Side-chain substitutions in a minibinder against CheW

The target is the chemotaxis protein CheW from Xanthomonas: MDALTPDALLGDADAAAQYLTFQLDGETFATSILGIREIIQYRAPTPVPSMPACVRGVINLRGAVVPVVDLQARLGRADSSIGKRSCIVILATEQAQGPQVIGVLVDAVNAVIELADHDIEAAPSFGTHIRRDLLRGMGKVGERFVVLLEMEQVLRVDEIAGETDVLAA

The starting binder is an 80-residue minibinder: GFRDALREVEAILRELERRYDITVTHRVHFDERTGNYILNIVINFHDATEEGDIWMIILRLILTQEGRLLEFRVIGVFRN

A model of the two together, with the target as the first chain:
């Protein structure tokens, strides 16, 4: 009888989306769960010559070579320190050259939260010290705000490669 | 179809919440590239108070529009 109830699930216009929250140097960030393929315990990447400074190297994930981006460094901060709770978040990304799987180093995973569009405010023009195009916005969680990263923008390979100083010699 | 399969999954999740000290949340996303549904399930364990205890699990199911399970994946297992 109850197959078509109004609150039966699918298609709510303002349905909440899920976000993974994580730590970078004591600060809480979040990103949409949808692009995440898996989250693994930290493994030391194999360094590769000539990679951008924020790329720690590569790992072998079930036969695939996956580059690992130090997210803290990508955001213009110091290199990450590795700890017991360090994780690599494996993301499916779309790049100019086609799809690519990229790992992102974070200090720890905290939770999965749910945010509706009305819980998300535009990133302020100041205060985060992060380029605004790398931010989805600020997510309101109770009385606090969490910085939401736009991982598709953060992990654009052409921008990461362009941040390498090819003229530094 | 997919709605019937989803109702079956939801019934299982509610039963698990009744039997164990956990909270289970889930969200459904329609993937236009494939025509399939993505169901992300998050399980939080409230009795995970000791070092090494699992405190969160994230699962993903991929279902066709007909409700057939194409993929079951553990996205992550998180310990204290």
């Amino acid at each position: 009888m109850d197959a078509l109830t109004p609150d039966a699930l699918l298609g709510d216009a303002d349905a909440a989306a899920q976000y993974l929250t994580f730590q970078l140097d004591g600060e809480t960030f979040a990103t949409s769960i949808l692009g995440i393929r898996e989250i693994i315990q930290y493994r030391a990447p194999t360094p590769v010559p000539s990679m951008p400074a924020c790329v720690r190297g590569v790992i072998n994930l079930r036969g695939a070579v996956v580059p690992v981006v130090d997210l803290q460094a990508r955001l213009g901060r110091a290199d990450s320190s590795i700890g017991k709770r360090s994780c690599i978040v494996i993301l499916a990304t779309e790049q100019a050259q086609g799809p690519q799987v990229i790992g992102v180093l974070v200090d720890a995973v905290n939770a999965v939260i749910e945010l509706a569009d009305h819980d998300i405010e535009a990133a302020p023009s100041f205060g985060t010290h992060i380029r605004r195009d790398l931010l989805r916005g600020m997510g309101k969680v109770g009385e606090r705000f969490v910085v939401l990263l736009e991982m598709e923008q953060v992990l654009r390979v052409d921008e990461i490669a362009g941040e390498t100083d090819v003229l530094a010699a | 179809g997919f709605r019937d399969a989803l109702r079956e999954v939801e019934a299982i999740l509610r039963e698990l919440e009744r039997r164990y000290d956990i909270t289970v949340t889930h969200r459904v996303h329609f993937d236009e590239r494939t025509g399939n549904y993505i169901l992300n399930i998050v399980i939080n364990f409230h009795d995970a108070t000791e070092e090494g205890d699992i405190w969160m699990i994230i699962l993903r199911l991929i279902l066709t529009q007909e409700g057939r399970l194409l993929e079951f994946r553990v996205i992550g297992v998180f310990r204290n």

The site on the target includes strand residues Gln18, Arg37 to Ile39, Val109 to Val112 and Glu114, along with loop residues Ile33, Leu34, Ile36, Lys84 and Arg85. It mixes hydrophobic side chains with charged and polar ones, and the binder meets it mainly with four strands.

All structures and binding outcomes here are computed, and none has been measured. Each variant makes one substitution in the template, meaning the best binder so far, which at first is the starting design.

We begin with I58F. Ile58, in the binder's third strand, packs against the target's Ile33 and Val112. Is this variant a tighter or a looser binder than the template?

Prediction: Much looser. The model finds no reliable placement for the binder. Phenylalanine is hydrophobic too, but its rigid ring probably fits poorly where a compact, branched side chain sits.

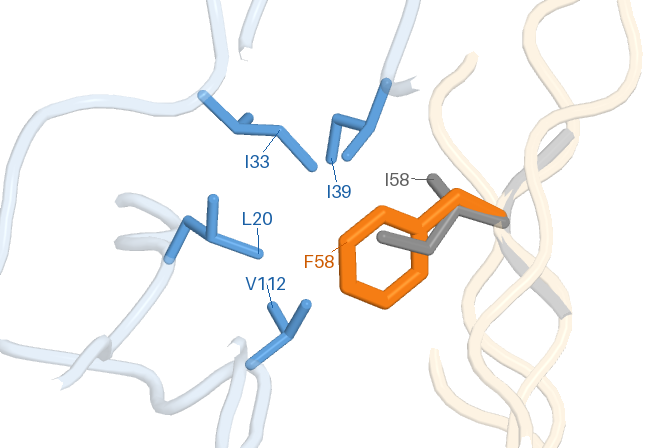
I58F overlaid on the template's pose near target Leu20, Ile33, Ile39 and Val112, with the old side chain gray, the new one orange and target residues blue. The close-ups each come from a single predicted structure, whose polar contacts are dashed; only those that persist from model to model count as bonds in the text.

Next comes I75F. Ile75, in the binder's fourth strand, lies against the target's Arg37 and Glu38 and shares a backbone hydrogen bond with its Ile39. In the model, does the substitution tighten or loosen the complex?

Prediction: It loosens the complex greatly, leaving the binding arrangement uncertain. Isoleucine favors strand geometry, and a larger side chain may disturb the close approach that backbone pairing requires.

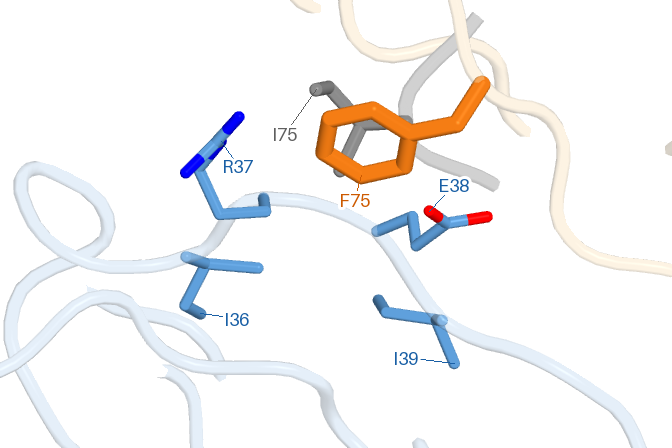
I75F beside target Ile36, Arg37, Glu38 and Ile39.

M56R alters the binder's third strand, where Met56 rests on the target's Ala111 and Val112. Does this variant bind more tightly than the template?

Prediction: No, far less tightly, and no dependable complex emerges. Arginine is flexible like methionine, but it is larger and brings a charge that these nonpolar neighbors are unlikely to accommodate.

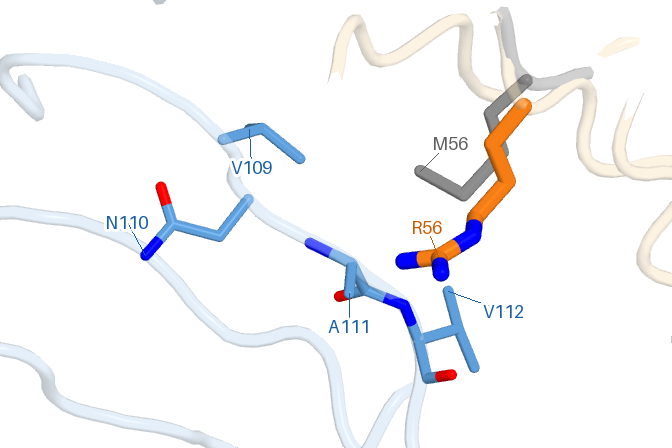
M56R overlaid on the template's pose, with target Val109, Asn110, Ala111 and Val112.

I75K returns to the binder's Ile75, next to the target's Arg37, Glu38 and Ile39. Does it raise, lower or preserve binding?

Prediction: It lowers binding sharply, and the model cannot settle on a pose. Lysine might pair with Glu38, but Arg37 is also close. Like phenylalanine, it lacks isoleucine's short, branched shape, which may be what matters here.

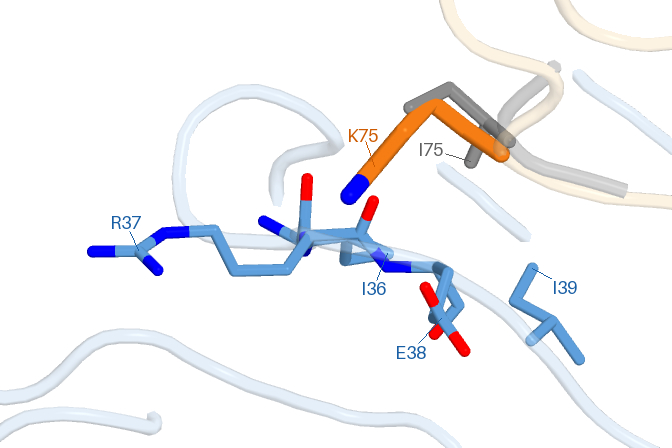
I75K overlaid on the template's pose, with target Ile36, Arg37, Glu38 and Ile39.

I58W places tryptophan where the binder's Ile58 meets the target's Ile33 and Val112. Where does this variant stand relative to the template?

Prediction: Far behind, again without a trustworthy pose. Two aromatic replacements now give the same result, suggesting that this hydrophobic patch has little spare room.

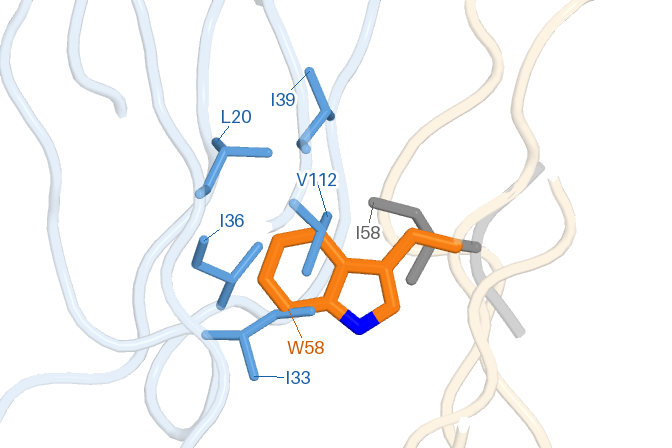
I58W overlaid on the template's pose, with target Leu20, Ile33, Ile36, Ile39 and Val112.

Consider N40T. Asn40, in the binder's second strand, only grazes the target's Gln18, Ile33 and Leu34. Does the variant outperform the template at binding?

Prediction: Yes, it does, and N40T is carried forward. Thr40 makes a backbone hydrogen bond with Gln18 and packs against Gln18 and Ile33, although the binder's Ile75 loses its packing on Glu38. Threonine is small, partly nonpolar and well suited to strands, which plausibly gives a snugger fit.

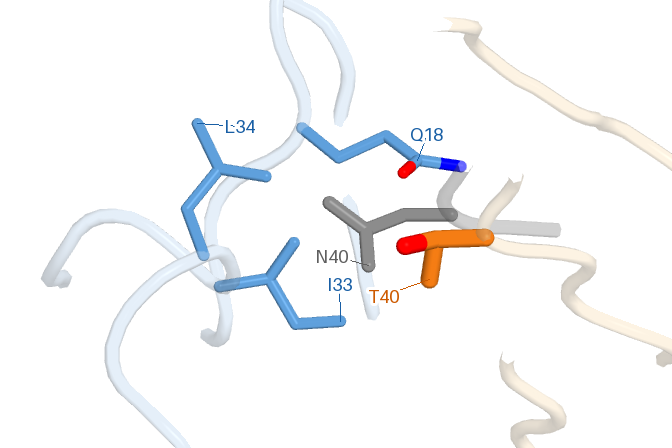
N40T with target Gln18, Ile33 and Leu34.

G76L adds a side chain to the binder's fourth strand, where Gly76 just brushes the target's Ile39. Is this variant tighter or looser than the template?

Prediction: Looser. Leu76 still hardly reaches Ile39, and the binder shifts. Its Ile75 and Val77 gain packing, but Met56 loses the target's Ala111 and Ile58 loses Val112. The added bulk seems to trade third-strand contacts for less useful ones.

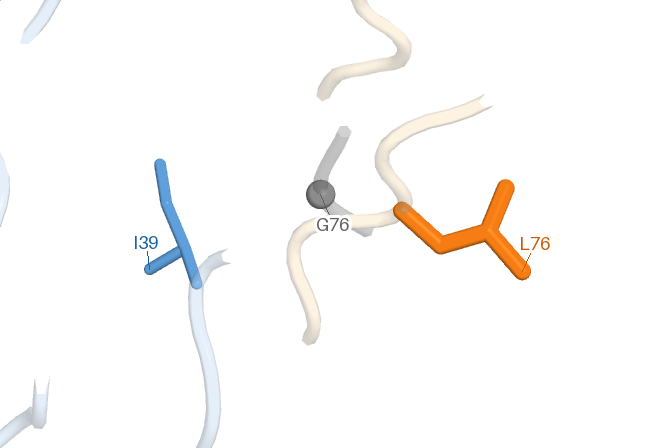
G76L beside target Ile39.

In R27H, the residue replaced lies in the binder's first strand, packing on the target's Ala16 and Gln18 and forming a salt bridge with Glu114. Does the modelled complex tighten or loosen?

Prediction: Neither; it is about unchanged, and the template keeps Arg27. His27 retains the packing and, in place of the salt bridge, hydrogen-bonds to the backbone of Ala16. The binder's Thr40 loses its packing on Ile33. The gains and losses may roughly cancel.

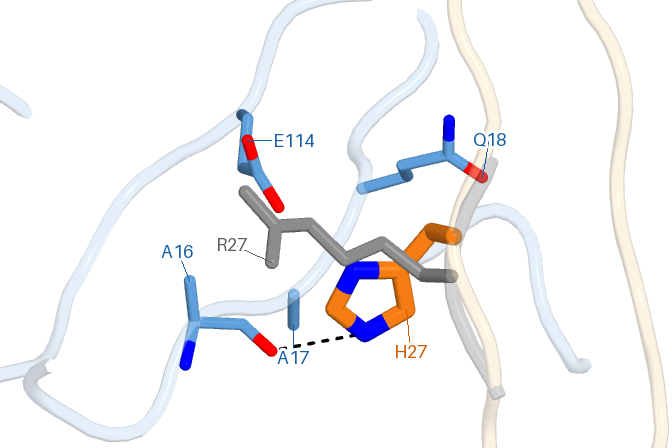
R27H with target Ala16, Ala17, Gln18 and Glu114.

Now take M56Y, at the binder methionine that contacts the target's Ala111 and Val112. Does the variant bind more tightly than the template?

Prediction: No, much less tightly, with no convincing placement on the target. Tyrosine is uncharged, so charge alone cannot account for both results at this position. Tyrosine and arginine are both bulkier than methionine and have polar ends, and either feature could be the obstacle.

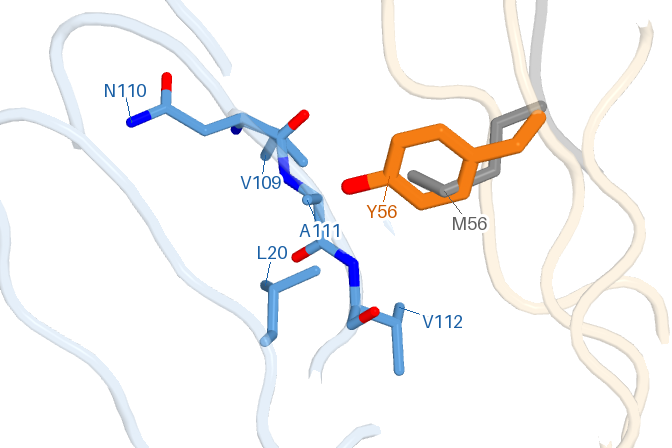
M56Y overlaid on the template's pose, with target Leu20, Val109, Asn110, Ala111 and Val112.

T40H replaces the binder threonine that hydrogen-bonds with the target's Gln18 and packs on Gln18 and Ile33. Does it raise, lower or preserve binding?

Prediction: It lowers binding greatly. The binder adopts a different pose, in which His40 has no consistent contact with the target. The ring is probably too large for the space that threonine fills.

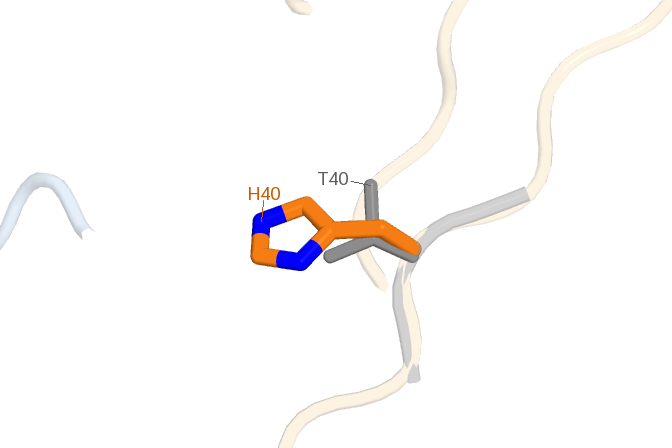
T40H with the template overlaid on the variant's pose and no target residue near enough to draw.

W55F changes the binder's third strand, where Trp55 packs against the target's Asn110. Where does this variant stand relative to the template?

Prediction: Ahead, so W55F joins N40T in the template. Phe55 only skims the target's Arg85, Val109 and Asn110, so its own contacts do not explain the gain. The binder's Arg73 is no longer close to the target's Arg37, which might ease repulsion, or the smaller ring may simply let the binder sit better.

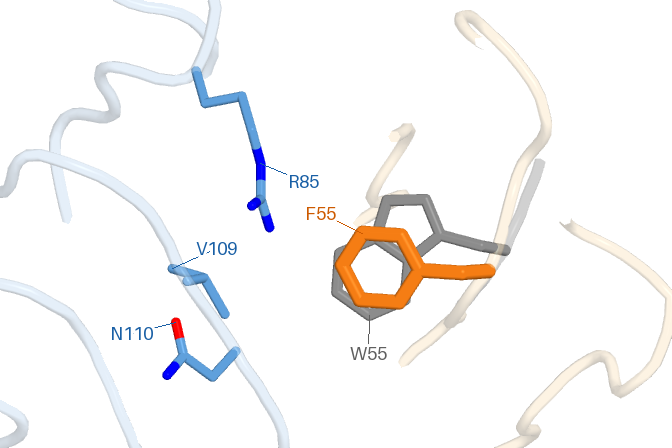
W55F with target Arg85, Val109 and Asn110.

G76V revisits the binder glycine that lightly touches the target's Ile39. Does this variant outperform the template?

Prediction: No, it falls far short. Val76 scarcely contacts Ile39 either. The binder's Arg60 and Ile75 gain some packing, but Thr40 loses both its hydrogen bond and its packing with Gln18. As with leucine, contacts change well beyond the substitution, suggesting that glycine's small size or backbone freedom helps seat the binder.

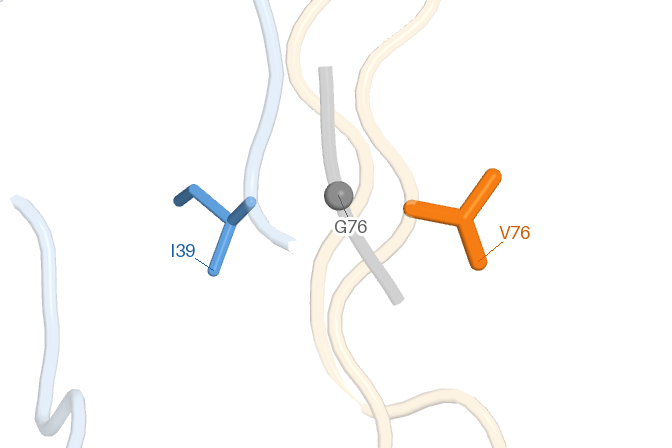
G76V beside target Ile39.

R79E reverses a charge in the binder's fourth strand, where Arg79 makes only glancing contact with the target's Arg85. Is the variant a tighter or a looser binder?

Prediction: Neither; it roughly matches the template and is not kept. Glu79 remains at the fringe of Arg85 and forms no salt bridge, while the binder's Arg73 comes near Arg37 again. An opposite charge probably offers little at such slight contact.

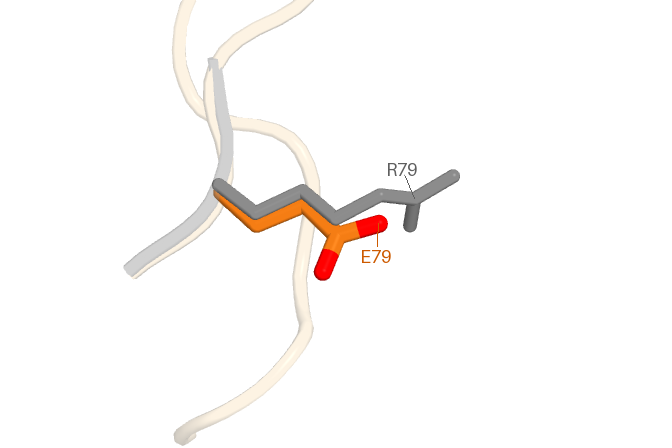
R79E, with no target residue near enough to draw.

T40Q lengthens the binder side chain that sits against the target's Gln18 and Ile33. In the model, does it tighten or loosen the complex?

Prediction: It loosens the complex. Gln40 still packs on Ile33 but loses the hydrogen bond and packing with Gln18. Asparagine, histidine and glutamine all trail threonine, so its compact, branched shape seems to count for more than polarity alone.

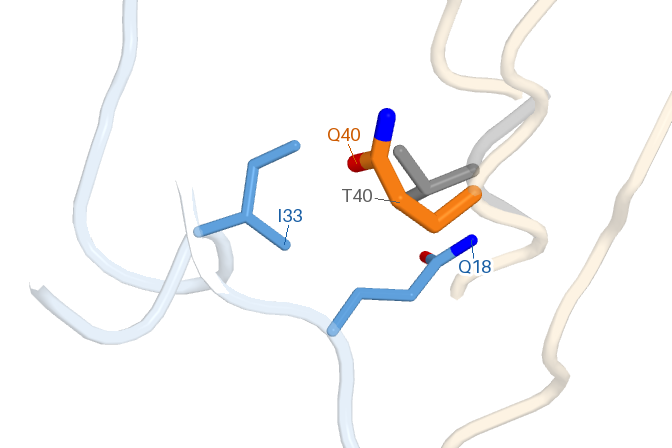
T40Q with target Gln18 and Ile33.

R79Y puts an aromatic ring in place of the binder's Arg79, which is only just in touch with the target's Arg85. Does this variant bind more tightly than the template?

Prediction: Yes, more tightly, and R79Y is carried forward. Tyr79 forms a backbone hydrogen bond with Arg85, which neither arginine nor glutamate makes. That bond may explain the gain better than removing a positive charge does, since R79E changes little. The improvement comes even though the binder's Arg73 is once more near Arg37.

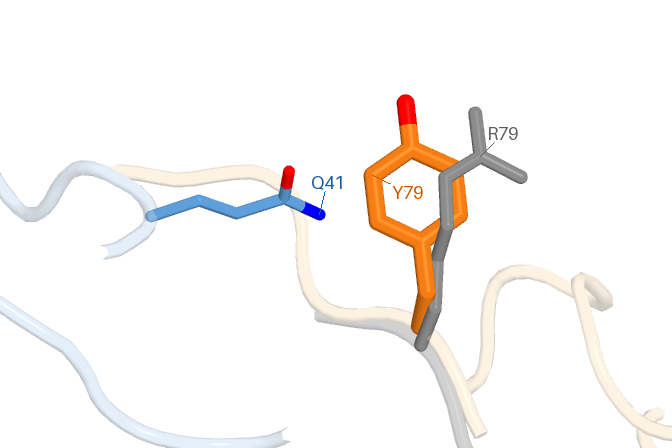
R79Y with target Gln41.

R7E reverses a charge in the binder's first helix, where Arg7 has no lasting contact with the target. Does it raise, lower or preserve binding?

Prediction: It approximately preserves binding, and the template keeps Arg7. Glu7 makes no persistent contact either, so the charge here probably matters little to the interface.

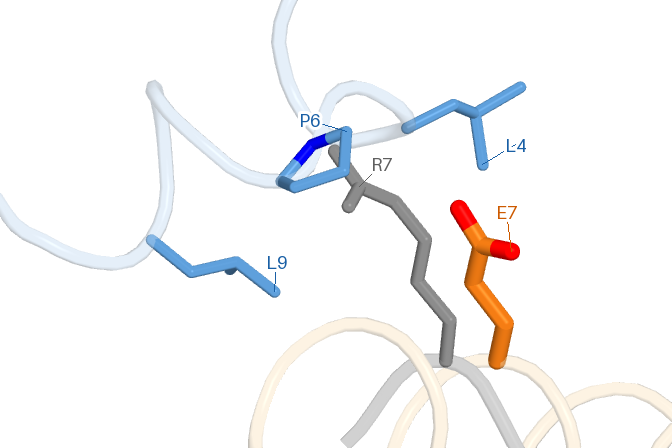
R7E with target Leu4, Pro6 and Leu9.

I75K now enters a template carrying N40T, W55F and R79Y. Here the binder's Ile75 packs on the target's Arg37, Glu38 and Ile39 and keeps its backbone hydrogen bond with Ile39. Where does the variant stand?

Prediction: Far behind the template, with no reliable pose. The gains elsewhere do not make lysine tolerable, which supports the idea that this strand contact depends on isoleucine's shape.

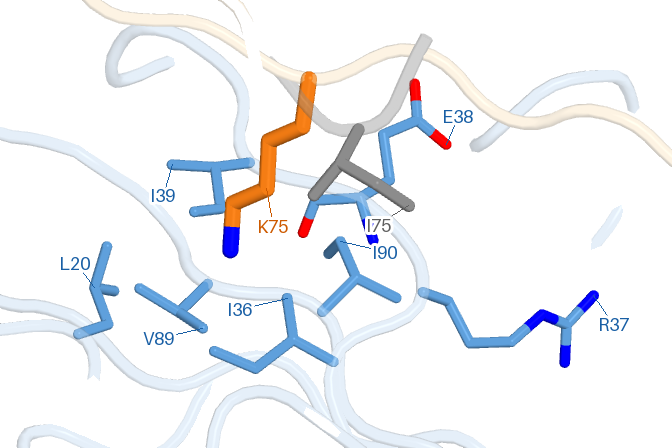
I75K overlaid on the template's pose, with target Leu20, Ile36, Arg37, Glu38, Ile39, Val89 and Ile90.

The best design overall combines N40T, W55F and R79Y. It has a confidently modelled interface and is predicted to bind far better than the starting design: GFRDALREVEAILRELERRYDITVTHRVHFDERTGNYILTIVINFHDATEEGDIFMIILRLILTQEGRLLEFRVIGVFYN

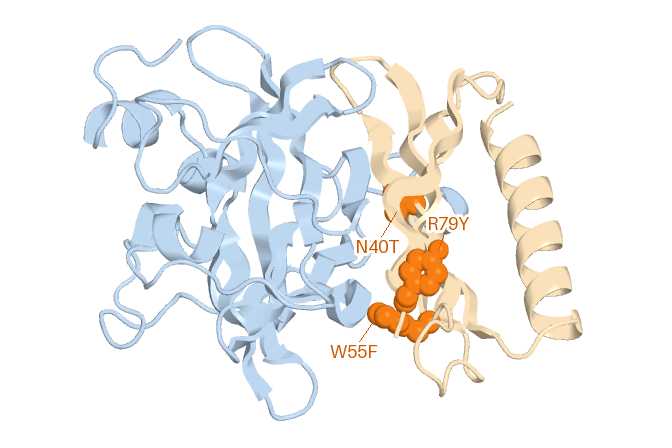
The final complex, with the target pale blue, the binder pale orange and the side chains that differ from the start as orange spheres.

What, then, does CheW want from a binder? The predictions favor a closely fitted core of nonaromatic, hydrophobic side chains: binder Ile58 against target Ile33 and Val112, Met56 against Ala111, and Ile75 along Arg37 to Ile39, with its backbone bonded to Ile39. They disfavor aromatic rings at all three positions, positive charges at 56 and 75, and leucine or valine in place of Gly76.

Around that core, the predictions favor a small, branched threonine at binder position 40 against Gln18 and Ile33, rather than a longer or ring-bearing residue. They prefer phenylalanine to tryptophan at 55, and tyrosine at 79 beside Arg85. Position 27 accepts arginine or histidine, and reversing the charge at 7 or 79 brings no clear benefit.

The modelled interface also draws on binder residues that are never varied here. His29 packs on Leu34, Val42 on Val112, and Phe78 on Ile39 and Val109. Arg60 hydrogen-bonds to the backbone of Ile33 and Ile36, while Arg33 and Glu51 form salt bridges with the target's Glu94 and Lys84. Where substitutions are tested, the predictions reward a fitting shape and well-placed hydrogen bonds over extra bulk or charge in the core.